Engineer: A tyrosine sits in a loop of our site on the co-chaperonin GroES, and a nanobody leans against it.

The target sequence is: MSIKLTPLEDKIIVKQAEAQTQTASGLYIPDNAKEKPQQGEVLAVGPGRRDDKGERIPMDVKVGDKVLYSKYGGTEVHYEGEDYLIVGARDILAILG

The starting nanobody is: EVQLVESGGGLVQAGGSLRLFCAASGFTDDILFDAWLRQAPGKRREWVALIGSNGYTYYADSVKDRFTISRDNAKNTVSLQMNSLKPEDTAIYFCARDAIGRGLLWGQGTQVTVSS

Predicted complex (target, then binder):
């Protein structure tokens, strides 16, 4: 998938997974549960935040990763008819499978 | 201000048990879930167990039936009982909390080492 949004620093572009049950990595949370982490696919990854010496801190995720993330840590973006989420690295809970 | 502090890590023989604790201190926020994750050297961080504010629990297949996550609201702690430990369970274990309006809060991690 080609994305025209370029994340800066430690930001990550995520496309939220469809609402149906997704169990590829063994995590299933019922659709009616409102207190759950979100699942999505990484579409773009920023270059990393700079440390105190100005060096980039490597990002742990890559394009194509399936991730669990906090919906409260992200910013929704509607662009060219699609919805995306910009999420900081610290709001990625885990990489699935 | 909420802080998460893990404890209970250490060295244990294969087949043994450990109980990890995650103490939330400071101010209480509305909580979506608490989770335990782990990261072994050279590997990517993986989720281990999750407990929602509604009390439902979820486990990774690799730890199911061996680990139990629980929450004590009176003590504002989350714990992970780890039984039948294997060398592949060796990792730094982190607790995390998803707080409404804040995103993820992370502990500093506690080392668990399982010797053969």
């Amino acid at each position: 998938m080609s994305i025209k949004l370029t994340p800066l620093e430690d930001k990550i572009i995520v496309k939220q997974a469809e609402a149906q049950t997704q169990t590829a990595s063994g995590l299933y949370i019922p659709d009616n549960a409102k207190e759950k982490p979100q699942q999505g696919e990484v579409l773009a990854v920023g270059p990393g935040r700079r440390d105190d010496k100005g060096e980039r801190i490597p990002m742990d995720v890559k394009v194509g990763d399936k991730v669990l993330y906090s919906k409260y840590g992200g910013t929704e973006v509607h662009y060219e008819g699609e919805d995306y989420l910009i999420v900081g690295a610290r709001d990625i809970l885990a990489i699935l499978g | 201000e909420v802080q998460l502090v893990e404890s209970g890590g250490g060295l244990v023989q294969a087949g043994g048990s450990l109980r990890l604790f995650c103490a939330a201190s400071g101010f209480t926020d509305d909580i979506l879930f608490d989770a335990w994750l782990r990261q072994a050297p050279g590997k990517r961080r993986e989720w281990v167990a999750l407990i929602g504010s509604n009390g439902y629990t979820y486990y990774a297949d690799s730890v199911k039936d061996r680990f139990t996550i629980s929450r004590d609201n009176a003590k504002n702690t989350v714990s992970l009982q780890m039984n039948s430990l294997k060398p592949e369970d060796t990792a730094i274990y982190f607790c995390a909390r998803d707080a409404i309006g804040r995103g993820l809060l992370w502990g500093q991690g506690t080392q668990v080492t399982v010797s053969s």

How does it sit?

Analyst: Numbering sequentially along each chain, that tyrosine is target Y72, touched by CDR1 and CDR3. The binder's framework lies along target I92 to I95. All structures and binding effects here are computed, not measured, and may be mistaken.

Engineer: Take F33L/Y58K. In CDR1, F33 rests on target K36, P37 and L93; in CDR2, Y58 rests on target I29 and P30. Is predicted binding improved?

Analyst: No, it declines. The mutant has no reliable placement, and either lost ring could be responsible.

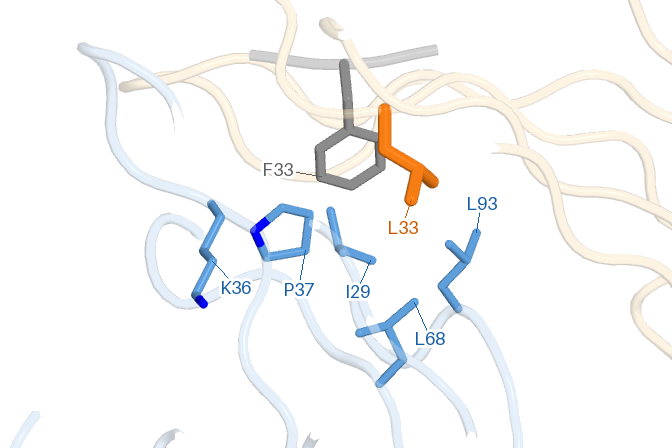
F33L near target K36, P37 and L93, with the old side chain gray, the new one orange and the target blue. Each close-up shows one of several predicted models, with close polar atoms joined by dashes; the text counts only contacts that most of the models share.

Engineer: Label Y58E/L104V as gain, loss or neutral. Y58 meets target I29 and P30, while L104 in CDR3 contacts target S70, D91 and L93, its backbone hydrogen-bonding to D91.

Analyst: A predicted loss. The pose is uncertain, and the two edits cannot be separated.

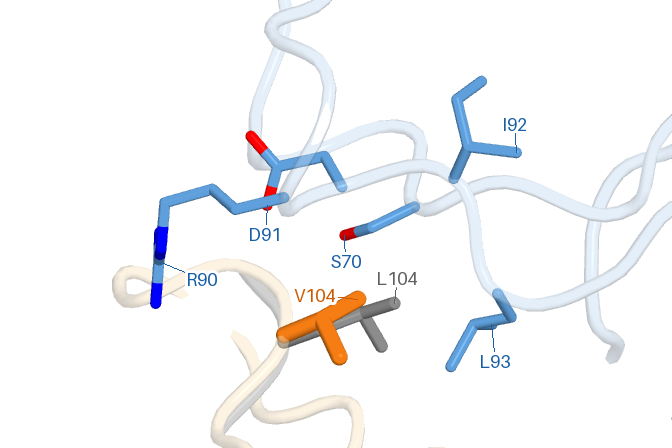
L104V near target S70, D91 and L93.

Engineer: What does F33W/Y58W do to affinity, enlarging the rings against target P37 and I29 respectively?

Analyst: Nothing discernible is predicted, so the starting design stays. Binder W33 keeps the same partners, while W58 touches target L27 and I29 and hydrogen-bonds to the Y28 backbone. Both spots seem to have room for a larger aromatic.

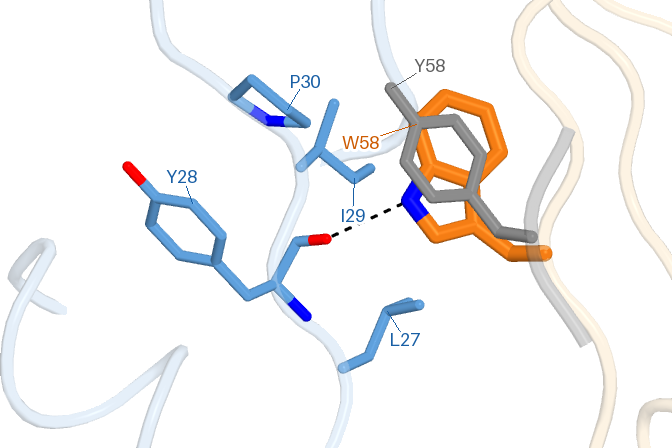
Y58W near target L27, Y28, I29 and P30.

Engineer: Does L104F alone, replacing the leucine against target S70, D91 and L93, improve binding?

Analyst: No, predicted binding falls. No clear pose emerges, but a rigid ring may be too bulky there.

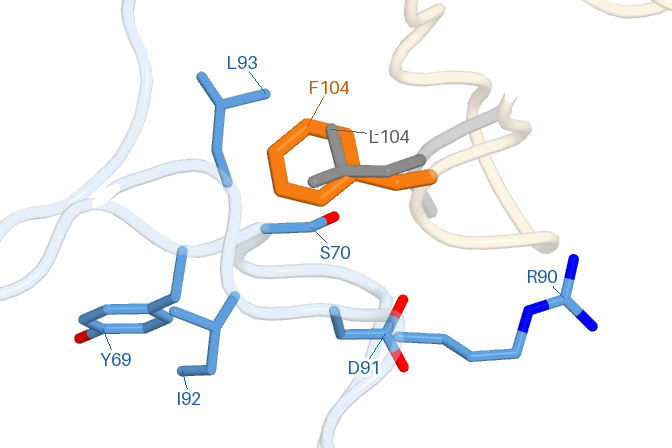
L104F near target S70, D91 and L93.

Engineer: How would you label G103P/L104V? It changes that same leucine and a CDR3 glycine that grazes target S70, Y72, G73 and D91.

Analyst: A large predicted loss, with no dependable pose. Proline might distort the backbone beside the bond to target D91, though it is not the only change.

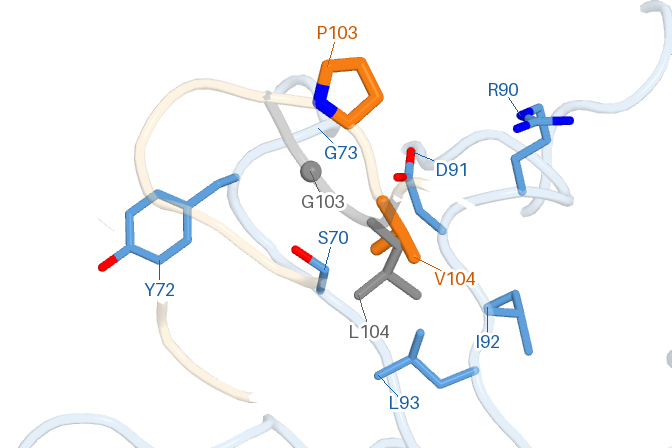
G103P/L104V near target S70, Y72, D91 and L93.

Engineer: Evaluate G103S, changing only that lightly touching glycine.

Analyst: Predicted affinity increases, making this the best design so far. Binder S103 contacts target R90, and binder R45 gains a backbone hydrogen bond with target I95. Serine may steady the loop by being less flexible than glycine.

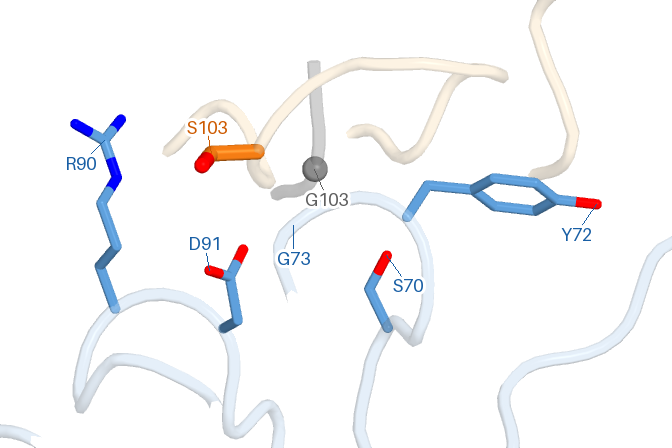
G103S near target G73, R90 and D91.

Engineer: In CDR1, L32 now rests on target Y72, and in CDR2, G52 skims target E35. Does L32K/G52L improve on the best design so far?

Analyst: Yes, predicted binding improves, and both edits are kept. Binder K32 touches target Y72 and E35, while L52 brushes target I29, A33, K36 and P37. Lysine plausibly suits an aromatic ring beside an acid, but leucine may contribute too.

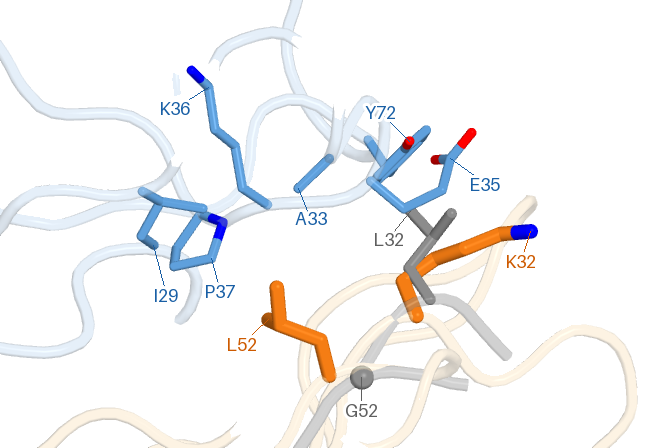
L32K/G52L near target E35, K36, P37 and Y72.

Engineer: Is R102S/S103G a gain, a loss or neutral? In CDR3, R102 just reaches target Y72, and S103 lies against target R90.

Analyst: A predicted loss. Binder S102 grazes target R90, G103 has no lasting contact, and L104 loses its backbone bond to target D91. That fits serine steadying the loop, although removing the arginine could also matter.

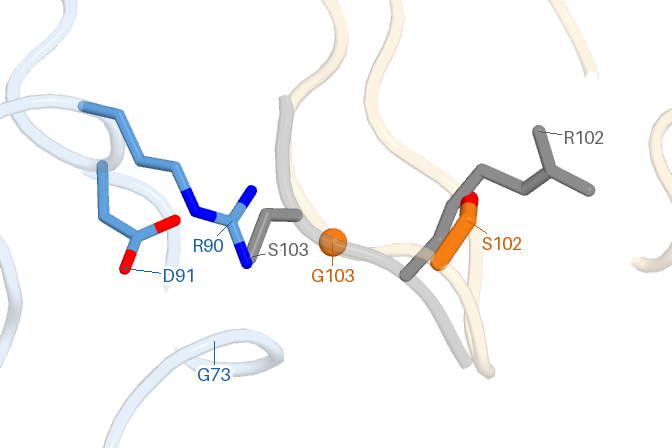
R102S/S103G near target G73, R90 and D91.

Engineer: Assess Y58L/I100F/L104P. Y58 touches target I29 and P30, I100 in CDR3 touches target Y72, and L104 bonds to target D91.

Analyst: Predicted affinity drops sharply, and the placement is unresolved. Proline lacks a backbone NH, so it could break the bond to target D91, but any of these edits may share the blame.

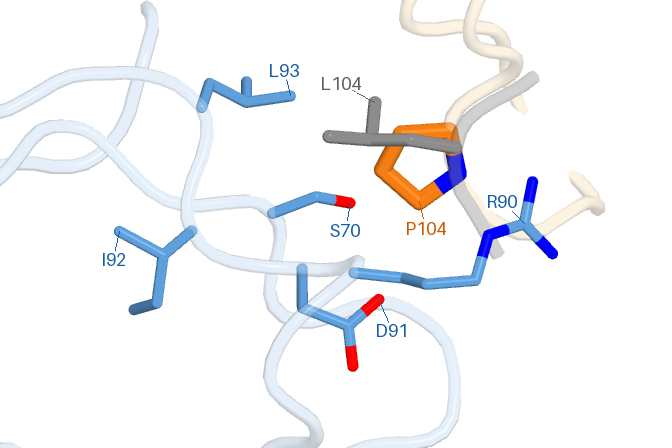
L104P near target S70, D91 and L93.

Engineer: Does F33R/R102Y bind better? F33 covers target K36, P37 and L93, and R102 has only its faint contact with target Y72.

Analyst: No, it is predicted to bind far worse, without a trustworthy pose. Arginine would put positive charge on a largely nonpolar patch beside target K36, a plausible but unisolated cause.

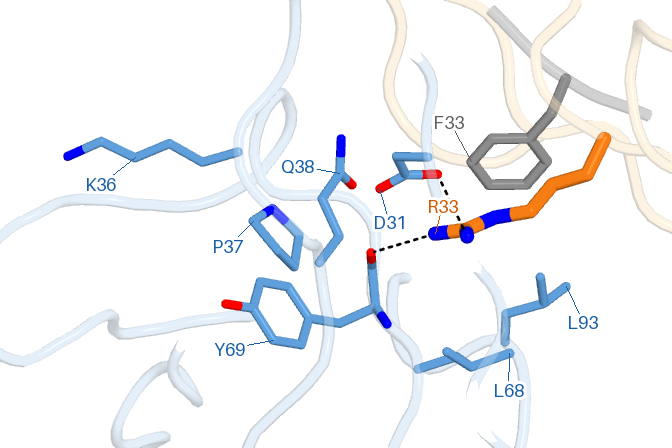
F33R near target K36, P37 and L93.

Engineer: Classify I31V/D98A/L104V. I31 in CDR1 has no persistent contact, D98 in CDR3 hydrogen-bonds to target S70, and L104 touches target S70, D91 and L93.

Analyst: A predicted gain, and all three carry forward. Binder V31 stays clear of the target, and A98 grazes target S70 and Y72. V104 touches target D91 and L93, with backbone bonds to R90 and D91. Binder F33 now reaches target Y72, and G101 bonds to that tyrosine's backbone. Binder W106 settles against target R90 as S103 leaves it.

Smaller side chains may let CDR3 sit closer. Since L104V also appears in losing mutants, its value may depend on its neighbours.

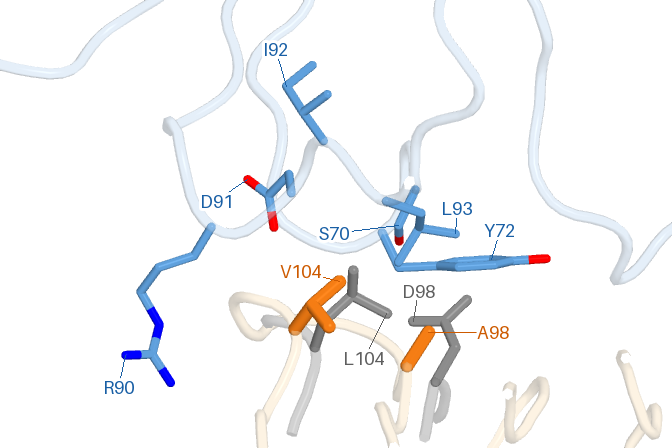
D98A and L104V near target S70, Y72, D91 and L93.

Engineer: How does S53G affect affinity? This CDR2 serine hydrogen-bonds to target E35 through both side chain and backbone.

Analyst: There is no discernible predicted effect, and the serine stays. Binder G53 retains the backbone bond, suggesting the hydroxyl adds little.

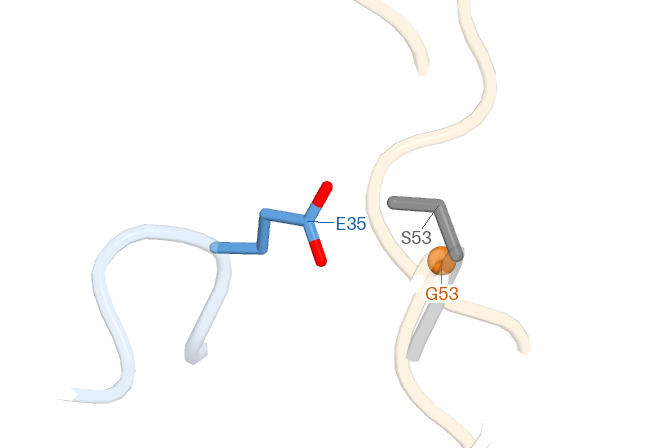
S53G near target E35.

Engineer: Is F33L/A98V an improvement? F33 now spans target K36, P37, Y72 and L93, while A98 skims target S70 and Y72.

Analyst: No, predicted binding weakens. Binder L33 keeps only target P37, while V98 presses on target S70, Y72 and L93. Binder S103 regains target R90, but G101 loses its bond to target Y72. Valine may push the loop outward, and leucine seems unable to cover the ring's patch.

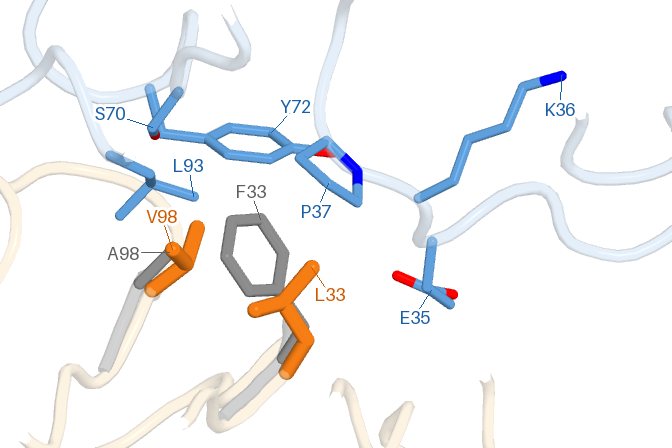
F33L/A98V near target P37, S70, Y72 and L93.

Engineer: Which label fits L50F/Y58E? In CDR2, L50 touches target P37, and Y58 touches target I29 and P30.

Analyst: A predicted gain, giving a new best design so far. Binder F50 lies against target K36 and P37, and E58 forms a salt bridge with K36. Binder L52 settles on target N32 and E35, and N54 hydrogen-bonds to N32. Some contacts go: binder W47 with target L27, I100 with target Y72, and the S53 side-chain bond to target E35.

Ring and acid may together hold the target lysine's stem and charged tip. Y58E loses alongside L104V earlier, so it cannot take the credit alone.

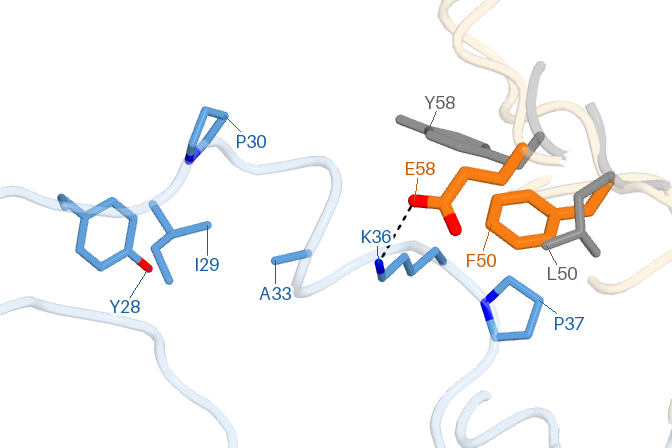
L50F/Y58E near target I29, P30, K36 and P37.

Engineer: Evaluate S103Q. The serine now only brushes target G73 and D91.

Analyst: Predicted affinity is about the same, so the edit is not kept. Binder Q103 contacts target D91, but binder R44 and R45 lose hydrogen bonds to the backbone of target D60 and I95, respectively. These changes may offset each other.

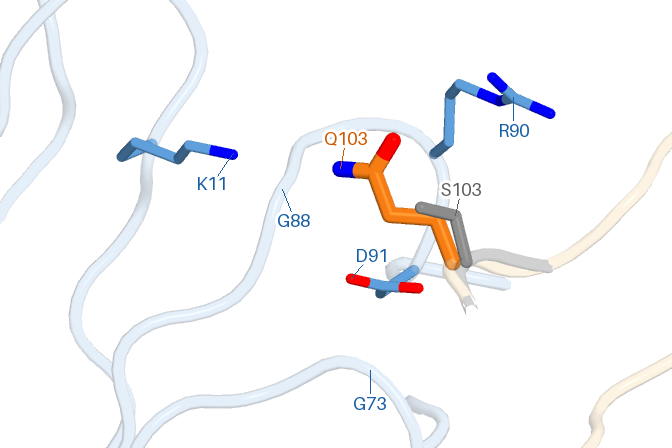
S103Q near target G73, R90 and D91.

Engineer: Does F33S/R102Y/S103Y improve binding? F33 contacts target K36, P37, S70, Y72 and L93. R102 grazes target Y72 and G73, and S103 grazes target G73 and D91.

Analyst: No, predicted binding declines steeply. Binder S33 scarcely reaches target P37, and the tyrosines keep only the old light contacts. Binder I100 regains target Y72, but L52 and Y56 leave target N32, and W106 stops resting on target R90. Losing the ring at 33 is the likeliest cause, though not isolated.

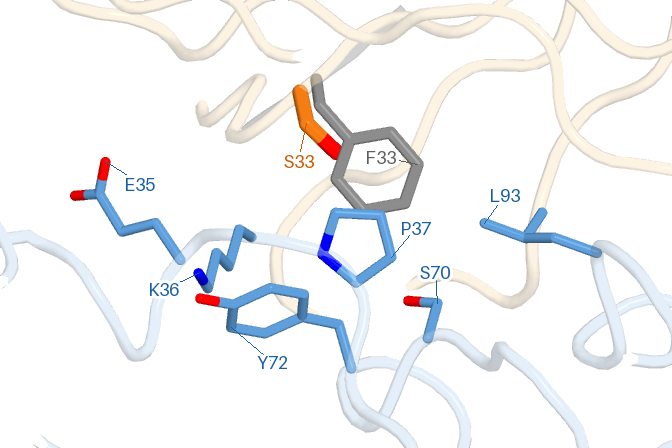
F33S near target K36, P37, Y72 and L93.

Engineer: Which design is best overall?

Analyst: The one carrying I31V/L32K/L50F/G52L/Y58E/D98A/G103S/L104V. It is predicted to bind far better than the start, with a confidently modelled interface.

Its sequence is: EVQLVESGGGLVQAGGSLRLFCAASGFTDDVKFDAWLRQAPGKRREWVAFILSNGYTEYADSVKDRFTISRDNAKNTVSLQMNSLKPEDTAIYFCARAAIGRSVLWGQGTQVTVSS

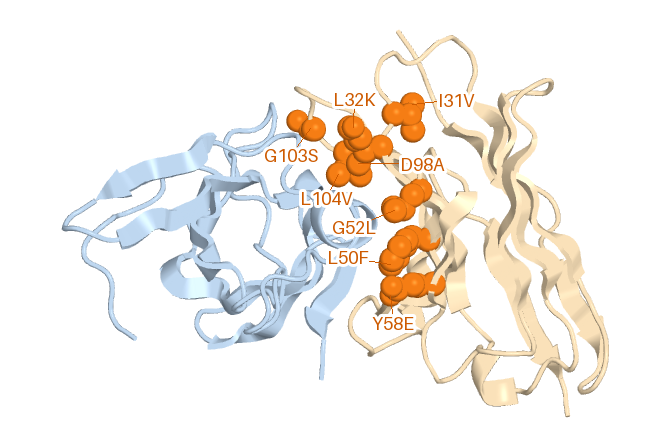
The whole final complex, with the target pale blue, the binder pale orange and side chains that differ from the start as orange spheres.

Engineer: What does this target want from a binder?

Analyst: The predictions favor an aromatic at binder 33, spanning target K36, P37, Y72 and L93. Nearby they favor complementary charges, with binder K32 pairing with target E35 and binder E58 with target K36, supported by nonpolar F50 and L52. In CDR3 they favor compact A98 and V104 together, and serine or glutamine at 103, with backbone bonds to target Y72 and D91. Framework R44, R45 and W106, never edited here, hold target D65 and the stretch from R90 to I95.

They argue against a ring at binder 104. Mutants with a nonaromatic residue at 33, or proline at 103 or 104, also all fare worse in prediction, though each carries other edits too.